# Antibody Fv variants against sulfur carrier protein ThiS

The target, sulfur carrier protein ThiS from Betaproteobacteria: MDISLNGQRVDVDAATLQDLLQQRGYEPGAAIACAINQQFVPRAQWAQRTLNDGDRIDVVSPITGG

The starting Fv, with each chain numbered sequentially: VH: QVQLVQSGAEVKKPGASVKVSCKASGYTFGIYLYNWVRQAPRQGLEWMGMIVPVIDHTRYAQKFKDRVTMTRDTSTSTVYMELSSLRSEDTAVYYCAREEDKIDDELRDYWGQGTLVTVSS VL: DIVMTQTPLSLSVTPGQPASISCRSSESSLESDDHFFPYWYLHKPGQPPQLLIVLDSKRASGVPDRFSGSGSGTDFTLKISRVEAEDVGVYYCMQYGMVSHTFGGGTKVEIK

Predicted structure:
Amino acid sequence: MDISLNGQRVDVDAATLQDLLQQRGYEPGAAIACAINQQFVPRAQWAQRTLNDGDRIDVVSPITGG
Amino acid sequence: QVQLVQSGAEVKKPGASVKVSCKASGYTFGIYLYNWVRQAPRQGLEWMGMIVPVIDHTRYAQKFKDRVTMTRDTSTSTVYMELSSLRSEDTAVYYCAREEDKIDDELRDYWGQGTLVTVSS
Amino acid sequence: DIVMTQTPLSLSVTPGQPASISCRSSESSLESDDHFFPYWYLHKPGQPPQLLIVLDSKRASGVPDRFSGSGSGTDFTLKISRVEAEDVGVYYCMQYGMVSHTFGGGTKVEIK
């Protein structure tokens, strides 16, 4: 399916947000937050949030550029 | 040790505002969802709203939407709930709570100790 | 907002006997094909609420295995296989939604 990840168009084969994060190399305990279509996805719901074609996914880290 | 420590009890007059703080320690503050929940005397638990600090995202229960504001200060790892135009019905214990984390075998959420707000003339 | 309806409003149980608490949501949001179980809390006097059951019916850390959650669609149940004196308090289900969260009205559990 065709999605946007942090502003970058990507074609992915992932069923859920959790699947996508694992495929992108994020550890289960990574210090990140996620939004889909500008709506926060609670960490407890990552495994249940199914991905849809055209979803705009933002992965945010509290770590600064330093 | 993971902790949420809330500000102390307050006594307010009708029409005033109250701002309750909830300071987090022992973990990465900003990535979790924080709920505000209250319990009035002889009543059940009532969800007021939530905030996600890292993206400054808030949602409010419809009942409180026009009177509540939730904010954060990332430099002090603190979330705030401000309730305006207070009435006697707002007398309650106010709790902050952080969502559970599914990272390890300690599957749990965390609650502050509660803040009693009394509204009286 | 979703309404969560709990029954019974109170429950008086002989020690060692089972207890069952029901929670019904006003909406079935299964269009996303998610089998969400509500969260279950125990609120004891003088303490903050304690999480018992999380999404997917998992027990929270430190919660005895006599507590279990089940259900589907709009109908959910918390079971206590053998009630003990320490289980006294008010039990709440909570729908943990993407847009809003909602507590049930509570079920007071007492020992006979």

Every structure and binding outcome here was computed, and none was measured.

## Design 1: heavy Lys102→Tyr / light Asp34→Asn

Heavy Lys102→Tyr / light Asp34→Asn left predicted affinity about the same, so the starting Fv remained the template, the best design so far. Neither position held a lasting contact with the target before or after editing. Light Met98 lost its packing against target Val41, at no evident net cost.

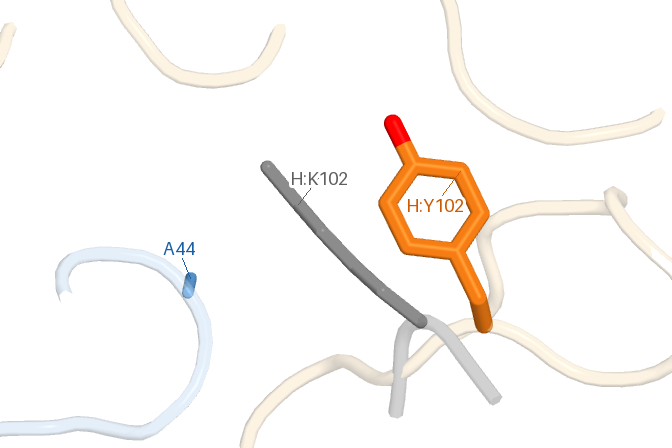
Heavy Lys102→Tyr is shown with target Ala44, with the old side chain gray, the new one orange and the target blue. Each close-up shows one of several predicted models, with close polar atoms joined by dashes; a bond that most other predictions lack is treated as absent in the text.

## Design 2: heavy Glu99→Arg / heavy Lys102→Ile

Heavy Glu99→Arg / heavy Lys102→Ile was predicted to weaken binding. The design could not be placed reliably on the target, so its contacts were unknown. In the template, heavy Glu99 of CDR-H3 grazed target Phe40, Pro42, Arg43 and Ala44. A positive charge there may have repelled target Arg43, although the two edits were not separated.

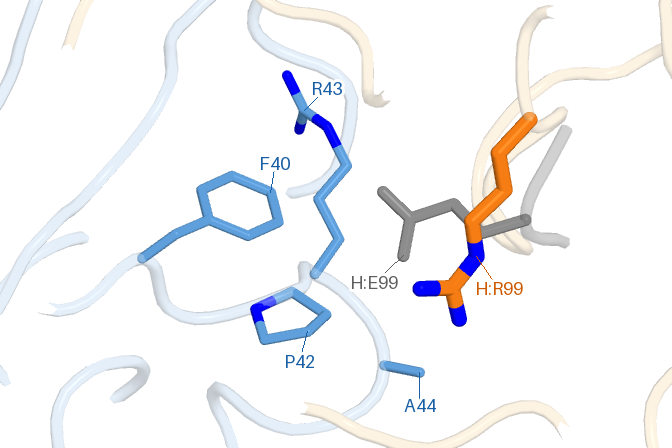
Heavy Glu99→Arg is shown with target Phe40, Pro42, Arg43 and Ala44.

## Design 3: heavy Ile31→Val / heavy Ile55→Trp

With heavy Ile31→Val / heavy Ile55→Trp, the Fv was predicted to bind far more tightly, and it became the template. In CDR-H2, heavy Ile55 had touched target Phe40 and Val60. Tryptophan kept those contacts and extended across target Ala33, Cys34 and Ala35, strand residues whose small side chains plausibly left room for a broad ring.

In CDR-H1, heavy Val31 retained target Ala31, Ile32 and Pro62 and added Ala33. Elsewhere, heavy Thr28 reached target Pro62, and heavy Glu99 formed a salt bridge with target Arg43. This comparison alone could not divide the credit between the edits.

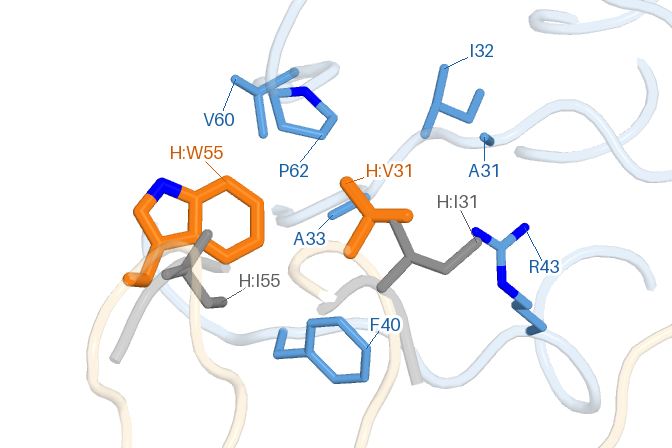
Heavy Ile31→Val / heavy Ile55→Trp is shown with target Ala31, Ile32, Ala33, Phe40, Val60 and Pro62.

## Design 4: heavy Leu33→Ile

Predicted affinity decreased with heavy Leu33→Ile. Leucine had rested against target Phe40, whereas isoleucine met target Pro42 instead. Moving the branch point toward the backbone probably spoiled the fit against the aromatic ring, despite similar size and hydrophobicity. A new backbone hydrogen bond from heavy Val31 to target Arg43 did not compensate.

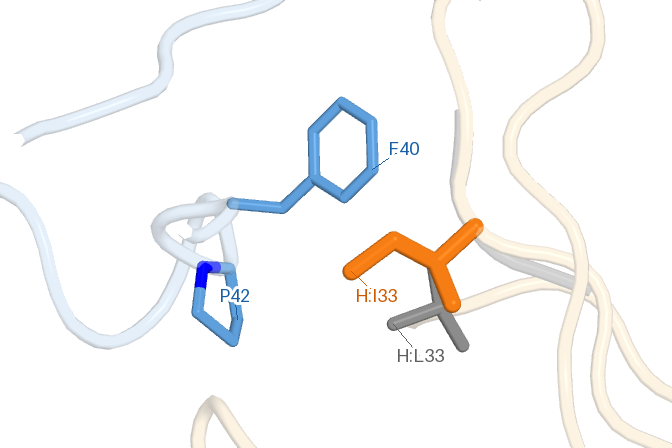
Heavy Leu33→Ile is shown with target Phe40 and Pro42.

## Design 5: heavy Tyr32→Glu / heavy Leu33→Met

Heavy Tyr32→Glu / heavy Leu33→Met produced a large predicted loss. Glutamate replaced the tyrosine's packing against target Arg43 with a salt bridge, and methionine touched target Pro42 as well as Phe40. However, the Fv shifted: heavy Thr28 left target Pro62, and heavy Glu99 lost its packing against target Arg43 and its hydrogen bond to that residue's backbone. The new charge pair apparently could not replace the arrangement that was lost.

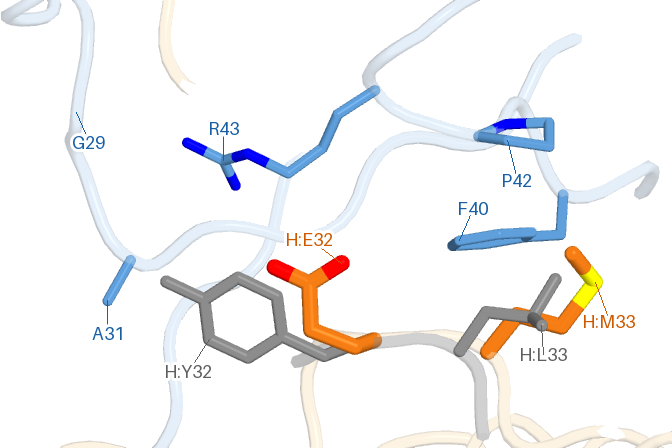
Heavy Tyr32→Glu / heavy Leu33→Met is shown with target Phe40, Pro42 and Arg43.

## Design 6: heavy Tyr32→Phe / heavy Trp55→Ser

Heavy Tyr32→Phe / heavy Trp55→Ser was predicted to impair binding severely, and no dependable model of the complex emerged. Phenylalanine preserved the ring that had lain against target Arg43, whereas serine removed the large surface that had covered the target's strands. The tryptophan's removal seemed the likelier cause, but the missing tyrosine hydroxyl may also have mattered.

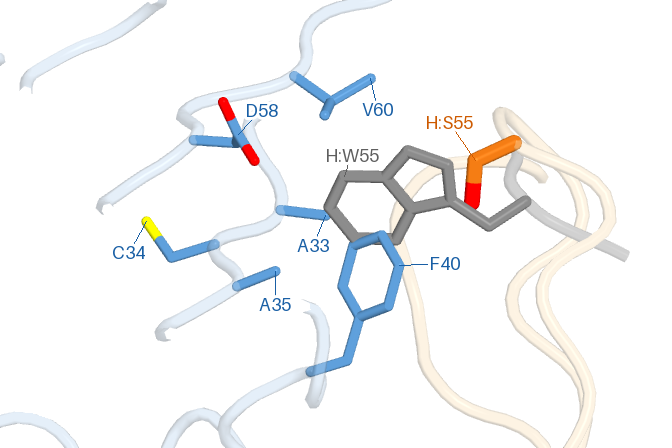
Heavy Trp55→Ser is shown with target Ala33, Cys34, Ala35, Phe40, Asp58 and Val60.

## Design 7: heavy Tyr32→Gln

With heavy Tyr32→Gln alone, the Fv was predicted to bind far more weakly. Tyrosine had leaned against target Arg43, while glutamine found no stable partner on the target. An aromatic ring offers arginine a flat, electron-rich face, which a flexible amide side chain probably could not imitate.

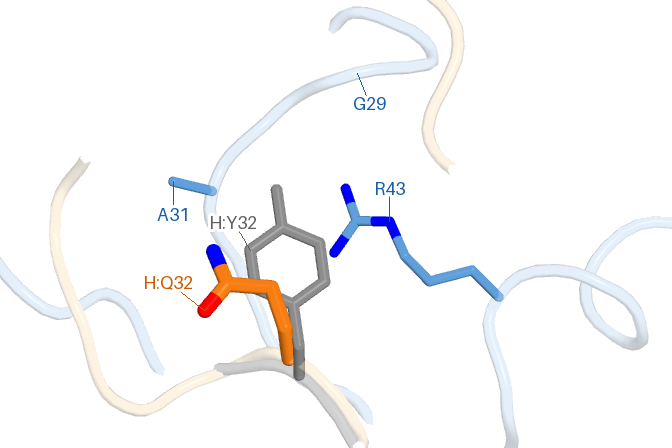
Heavy Tyr32→Gln is shown with target Gly29, Ala31 and Arg43.

## Design 8: heavy Trp55→Met / light Tyr96→Asn

A predicted loss followed heavy Trp55→Met / light Tyr96→Asn. Methionine reached the same target residues as tryptophan, though a thin, flexible chain may have covered them less fully. In CDR-L3, light Asn96 kept the backbone hydrogen bond to target Gln45 but gave up the packing against target Pro42. Heavy His57 gained contact with target Phe40, and heavy Val31 lost target Ala33.

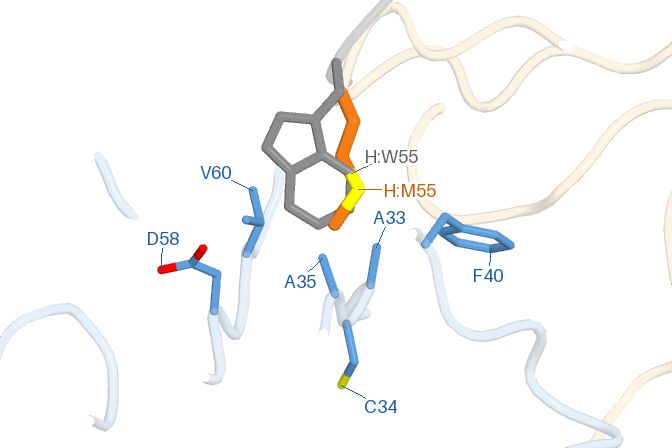
Heavy Trp55→Met is shown with target Ala33, Cys34, Ala35, Phe40, Asp58 and Val60.

## Design 9: heavy Glu99→Ile / light Leu55→Tyr

Heavy Glu99→Ile / light Leu55→Tyr was predicted to impair binding. Heavy Glu99 had held target Arg43 through a salt bridge, packing and a hydrogen bond to its backbone, while light Leu55 had touched target Gln48. Neither replacement engaged the target consistently, although light Tyr96 gained target Ala44. Losing the acidic partner of target Arg43 was a plausible cause, but the light chain edit may have contributed.

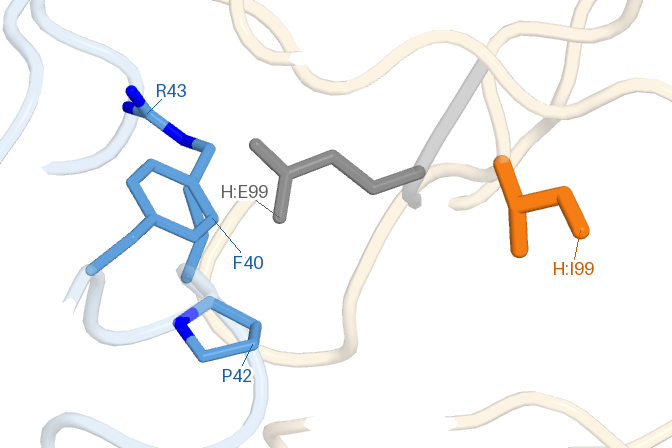
Heavy Glu99→Ile is shown with target Phe40, Pro42 and Arg43.

## Design 10: heavy Thr28→Asp / light Tyr96→Asn

Predicted affinity was essentially unchanged by heavy Thr28→Asp / light Tyr96→Asn, and the template was kept. Aspartate lay against target Ala31 and Pro62, as threonine had. Light Asn96 again kept its backbone bond to target Gln45 and lost target Pro42, which heavy Leu33 now reached. Light Phe37 also gained target Ala44. Unless the aspartate masked a cost, this tolerance of asparagine pointed to heavy Trp55→Met as the main liability in design 8.

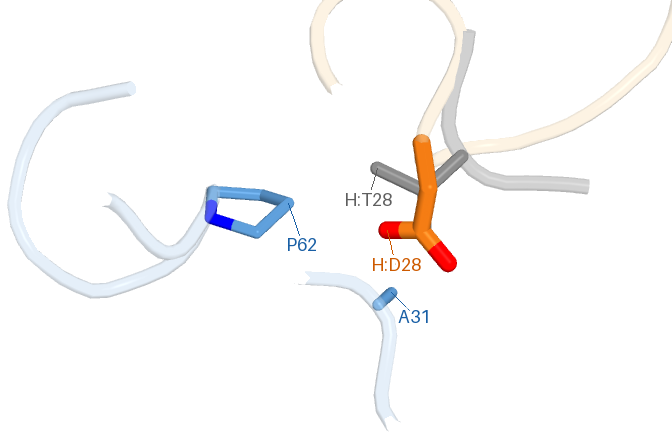
Heavy Thr28→Asp is shown with target Ala31 and Pro62.

## Design 11: heavy Ile103→Leu / light Phe37→Met

Heavy Ile103→Leu / light Phe37→Met was predicted to strengthen binding, and both edits entered the template. Heavy Ile103 had made no persistent contact, whereas leucine brushed target Pro28 and Ala44. Light Met37 met target Gln45 and Gln48, just as phenylalanine had, and heavy Val31 gained a backbone hydrogen bond to target Arg43. The pair may have eased the fit around this target helix, but neither edit was tested alone.

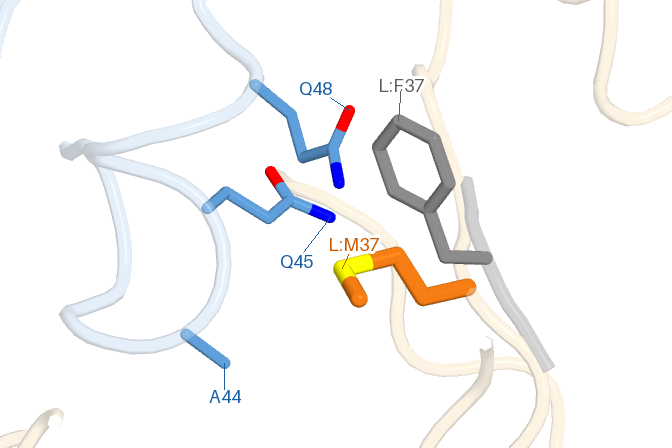
Light Phe37→Met is shown with target Ala44, Gln45 and Gln48.

## Design 12: heavy Val31→Ile

Predicted affinity decreased sharply with heavy Val31→Ile, a return to the starting residue. Isoleucine kept all of valine's contacts and also pressed against target Arg43. Meanwhile, heavy Glu99 lost its packing against that arginine, and light His35 and light Tyr96 lost their backbone hydrogen bonds to target Gln45. The extra bulk may have crowded the site and disturbed distant contacts, suggesting that valine had contributed to the predicted gain in design 3.

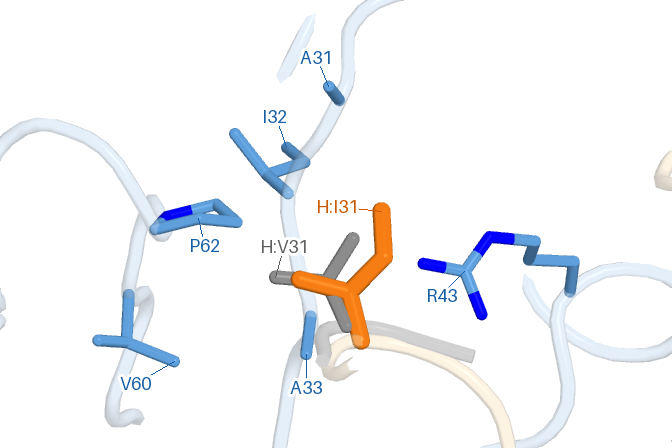
Heavy Val31→Ile is shown with target Ala31, Ile32, Ala33, Arg43 and Pro62.

## Design 13: light Tyr96→His / light Met98→Glu

Light Tyr96→His / light Met98→Glu was predicted to weaken binding greatly. Light Met98 had spread across target Gln39, Val41, Pro42 and Gln45, but glutamate only grazed the last, probably because a charge suited this partly nonpolar patch poorly. Histidine touched target Ala44 in place of Pro42 and lacked the backbone bond to target Gln45. Light His35 also lost its bond to that glutamine, and heavy Thr28 left target Pro62. Either edit could have been responsible.

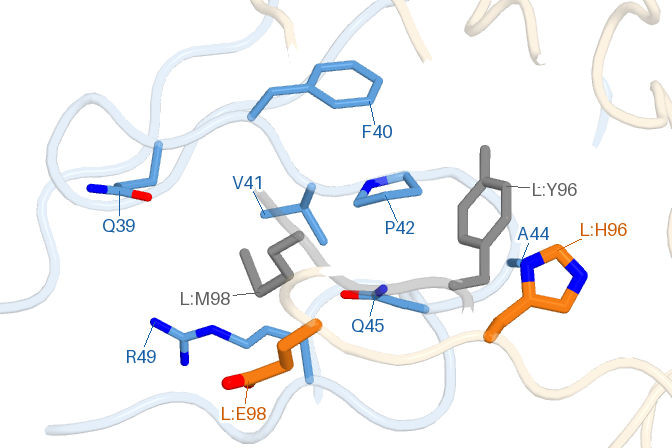
Light Tyr96→His / light Met98→Glu is shown with target Gln39, Val41, Pro42, Ala44 and Gln45.

## Design 14: light Tyr39→Arg

Light Tyr39→Arg brought a predicted gain, and this design became the template. Both side chains only skimmed target Ala44, so direct contacts did not explain the result. Heavy Asp101 gained a backbone hydrogen bond to target Arg43 as heavy Val31 lost its own, which hinted at an indirect effect on CDR-H3.

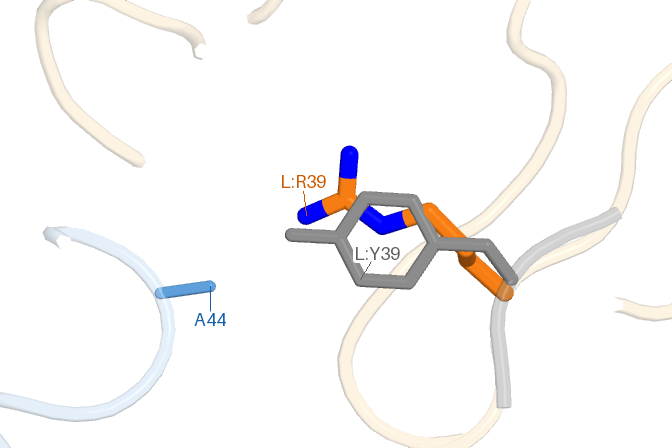
Light Tyr39→Arg is shown with target Ala44.

## Design 15: heavy Lys102→Ile / heavy Leu103→Val

The design carrying heavy Lys102→Ile / heavy Leu103→Val was predicted to bind more weakly. In this template, heavy Lys102 lay against target Pro28 and Gly29, and heavy Leu103 against target Ala44. Both replacements lost these contacts, and heavy Asp101 lost its backbone bond to target Arg43. The shorter, β-branched side chains may have lacked reach or changed the loop's shape.

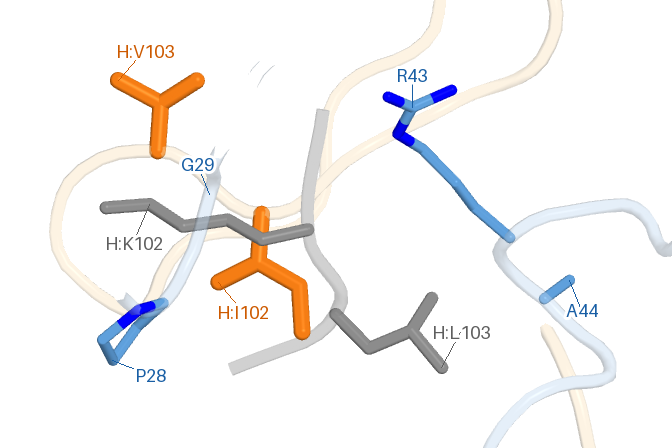
Heavy Lys102→Ile / heavy Leu103→Val is shown with target Pro28, Gly29, Arg43 and Ala44.

## Design 16: heavy Val31→Ala / light His35→Ile

Heavy Val31→Ala / light His35→Ile decreased predicted affinity. Alanine kept target Ala31 and Ile32 but traded Ala33 for Pro62, while light Ile35 lacked the histidine's backbone bond to target Gln45. Heavy Val54 and light Phe36 gained packing, whereas light Met37, Tyr96 and Met98 lost theirs against target Gln48, Ala44 and Gln45, respectively. Alanine may have underfilled its site, but the light chain changes offered an equally plausible explanation.

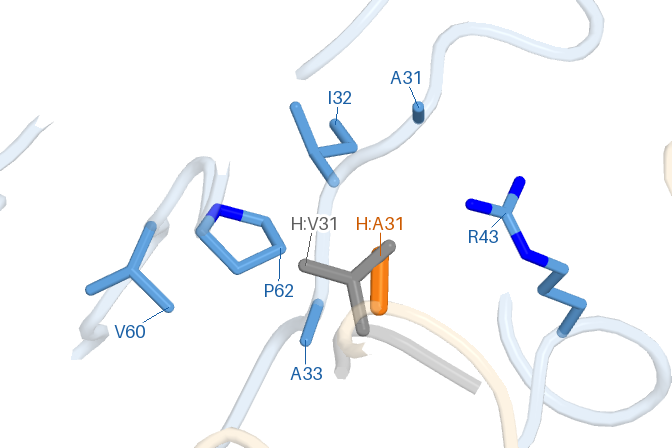
Heavy Val31→Ala is shown with target Ala31, Ile32, Ala33 and Pro62.

## Design 17: heavy Glu99→Thr / heavy Glu100→Arg

A large predicted loss came with heavy Glu99→Thr / heavy Glu100→Arg, and the Fv's placement became uncertain. Threonine removed the carboxylate paired with target Arg43, while arginine added positive charge where heavy Glu100 had lightly touched target Arg43 and Ala44. Together, the edits probably made CDR-H3 a poor electrostatic match for the target arginine.

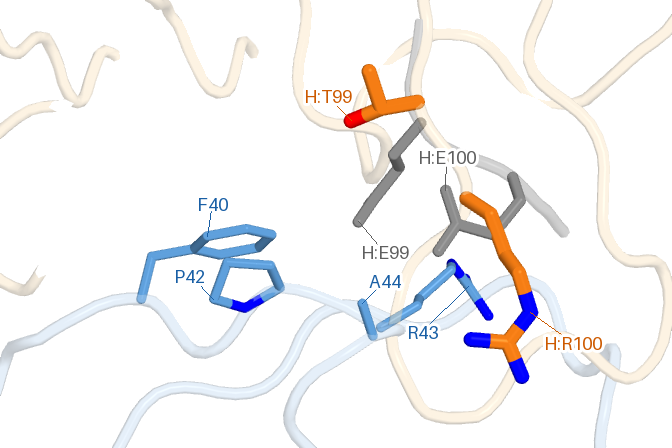
Heavy Glu99→Thr / heavy Glu100→Arg is overlaid on the template's pose, with target Phe40, Pro42, Arg43 and Ala44.

## The resulting Fv

Design 14 was the best overall and was predicted to bind far more tightly than the starting Fv. It carried heavy Ile31→Val / heavy Ile55→Trp / heavy Ile103→Leu / light Phe37→Met / light Tyr39→Arg, and its interface was modelled with confidence.

Its sequence: VH: QVQLVQSGAEVKKPGASVKVSCKASGYTFGVYLYNWVRQAPRQGLEWMGMIVPVWDHTRYAQKFKDRVTMTRDTSTSTVYMELSSLRSEDTAVYYCAREEDKLDDELRDYWGQGTLVTVSS VL: DIVMTQTPLSLSVTPGQPASISCRSSESSLESDDHFMPRWYLHKPGQPPQLLIVLDSKRASGVPDRFSGSGSGTDFTLKISRVEAEDVGVYYCMQYGMVSHTFGGGTKVEIK

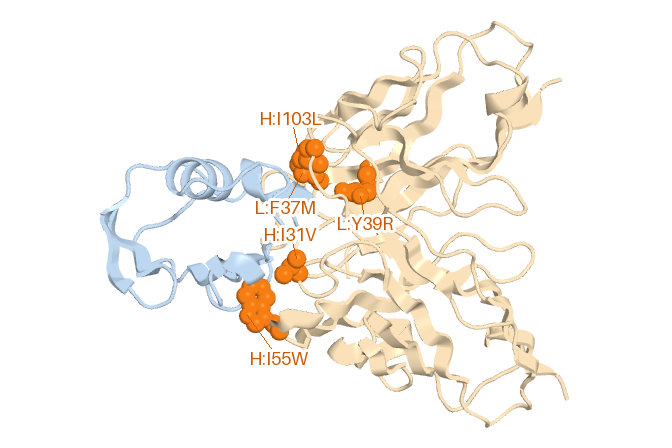
The whole complex is shown with the target pale blue, the Fv pale orange and the side chains that differ from the start as orange spheres.

## What the predictions favored against ThiS

Over the target's strands and Phe40, the predictions favored closely fitted nonpolar side chains. Heavy Trp55 supplied a broad ring, and designs with smaller residues there fared worse, though always alongside another difference. Single edits favored valine at heavy position 31 and leucine at heavy position 33, each over isoleucine.

Around target Arg43, they favored an aromatic ring at heavy Tyr32 and an acid at heavy Glu99, supported by the backbone of heavy Asp101. Heavy Lys102 and Leu103 provided reach toward target Pro28, Gly29 and Ala44.

On the light chain, the favored arrangement placed uncharged, flexible Met98 across target Gln39, Pro42 and Gln45, and Met37 against target Gln48. It preserved backbone bonds from light positions 35 and 96 to target Gln45, and included light Arg39, whose benefit appeared indirect.

The predictions argued against making heavy positions 99 and 100 more positive, removing the rings at heavy positions 32 and 55, or enlarging heavy Val31. Paired edits also cautioned against shortening heavy residues 102 and 103 or placing an acid at light position 98. An added contact or salt bridge did not ensure a predicted gain when established contacts were lost elsewhere.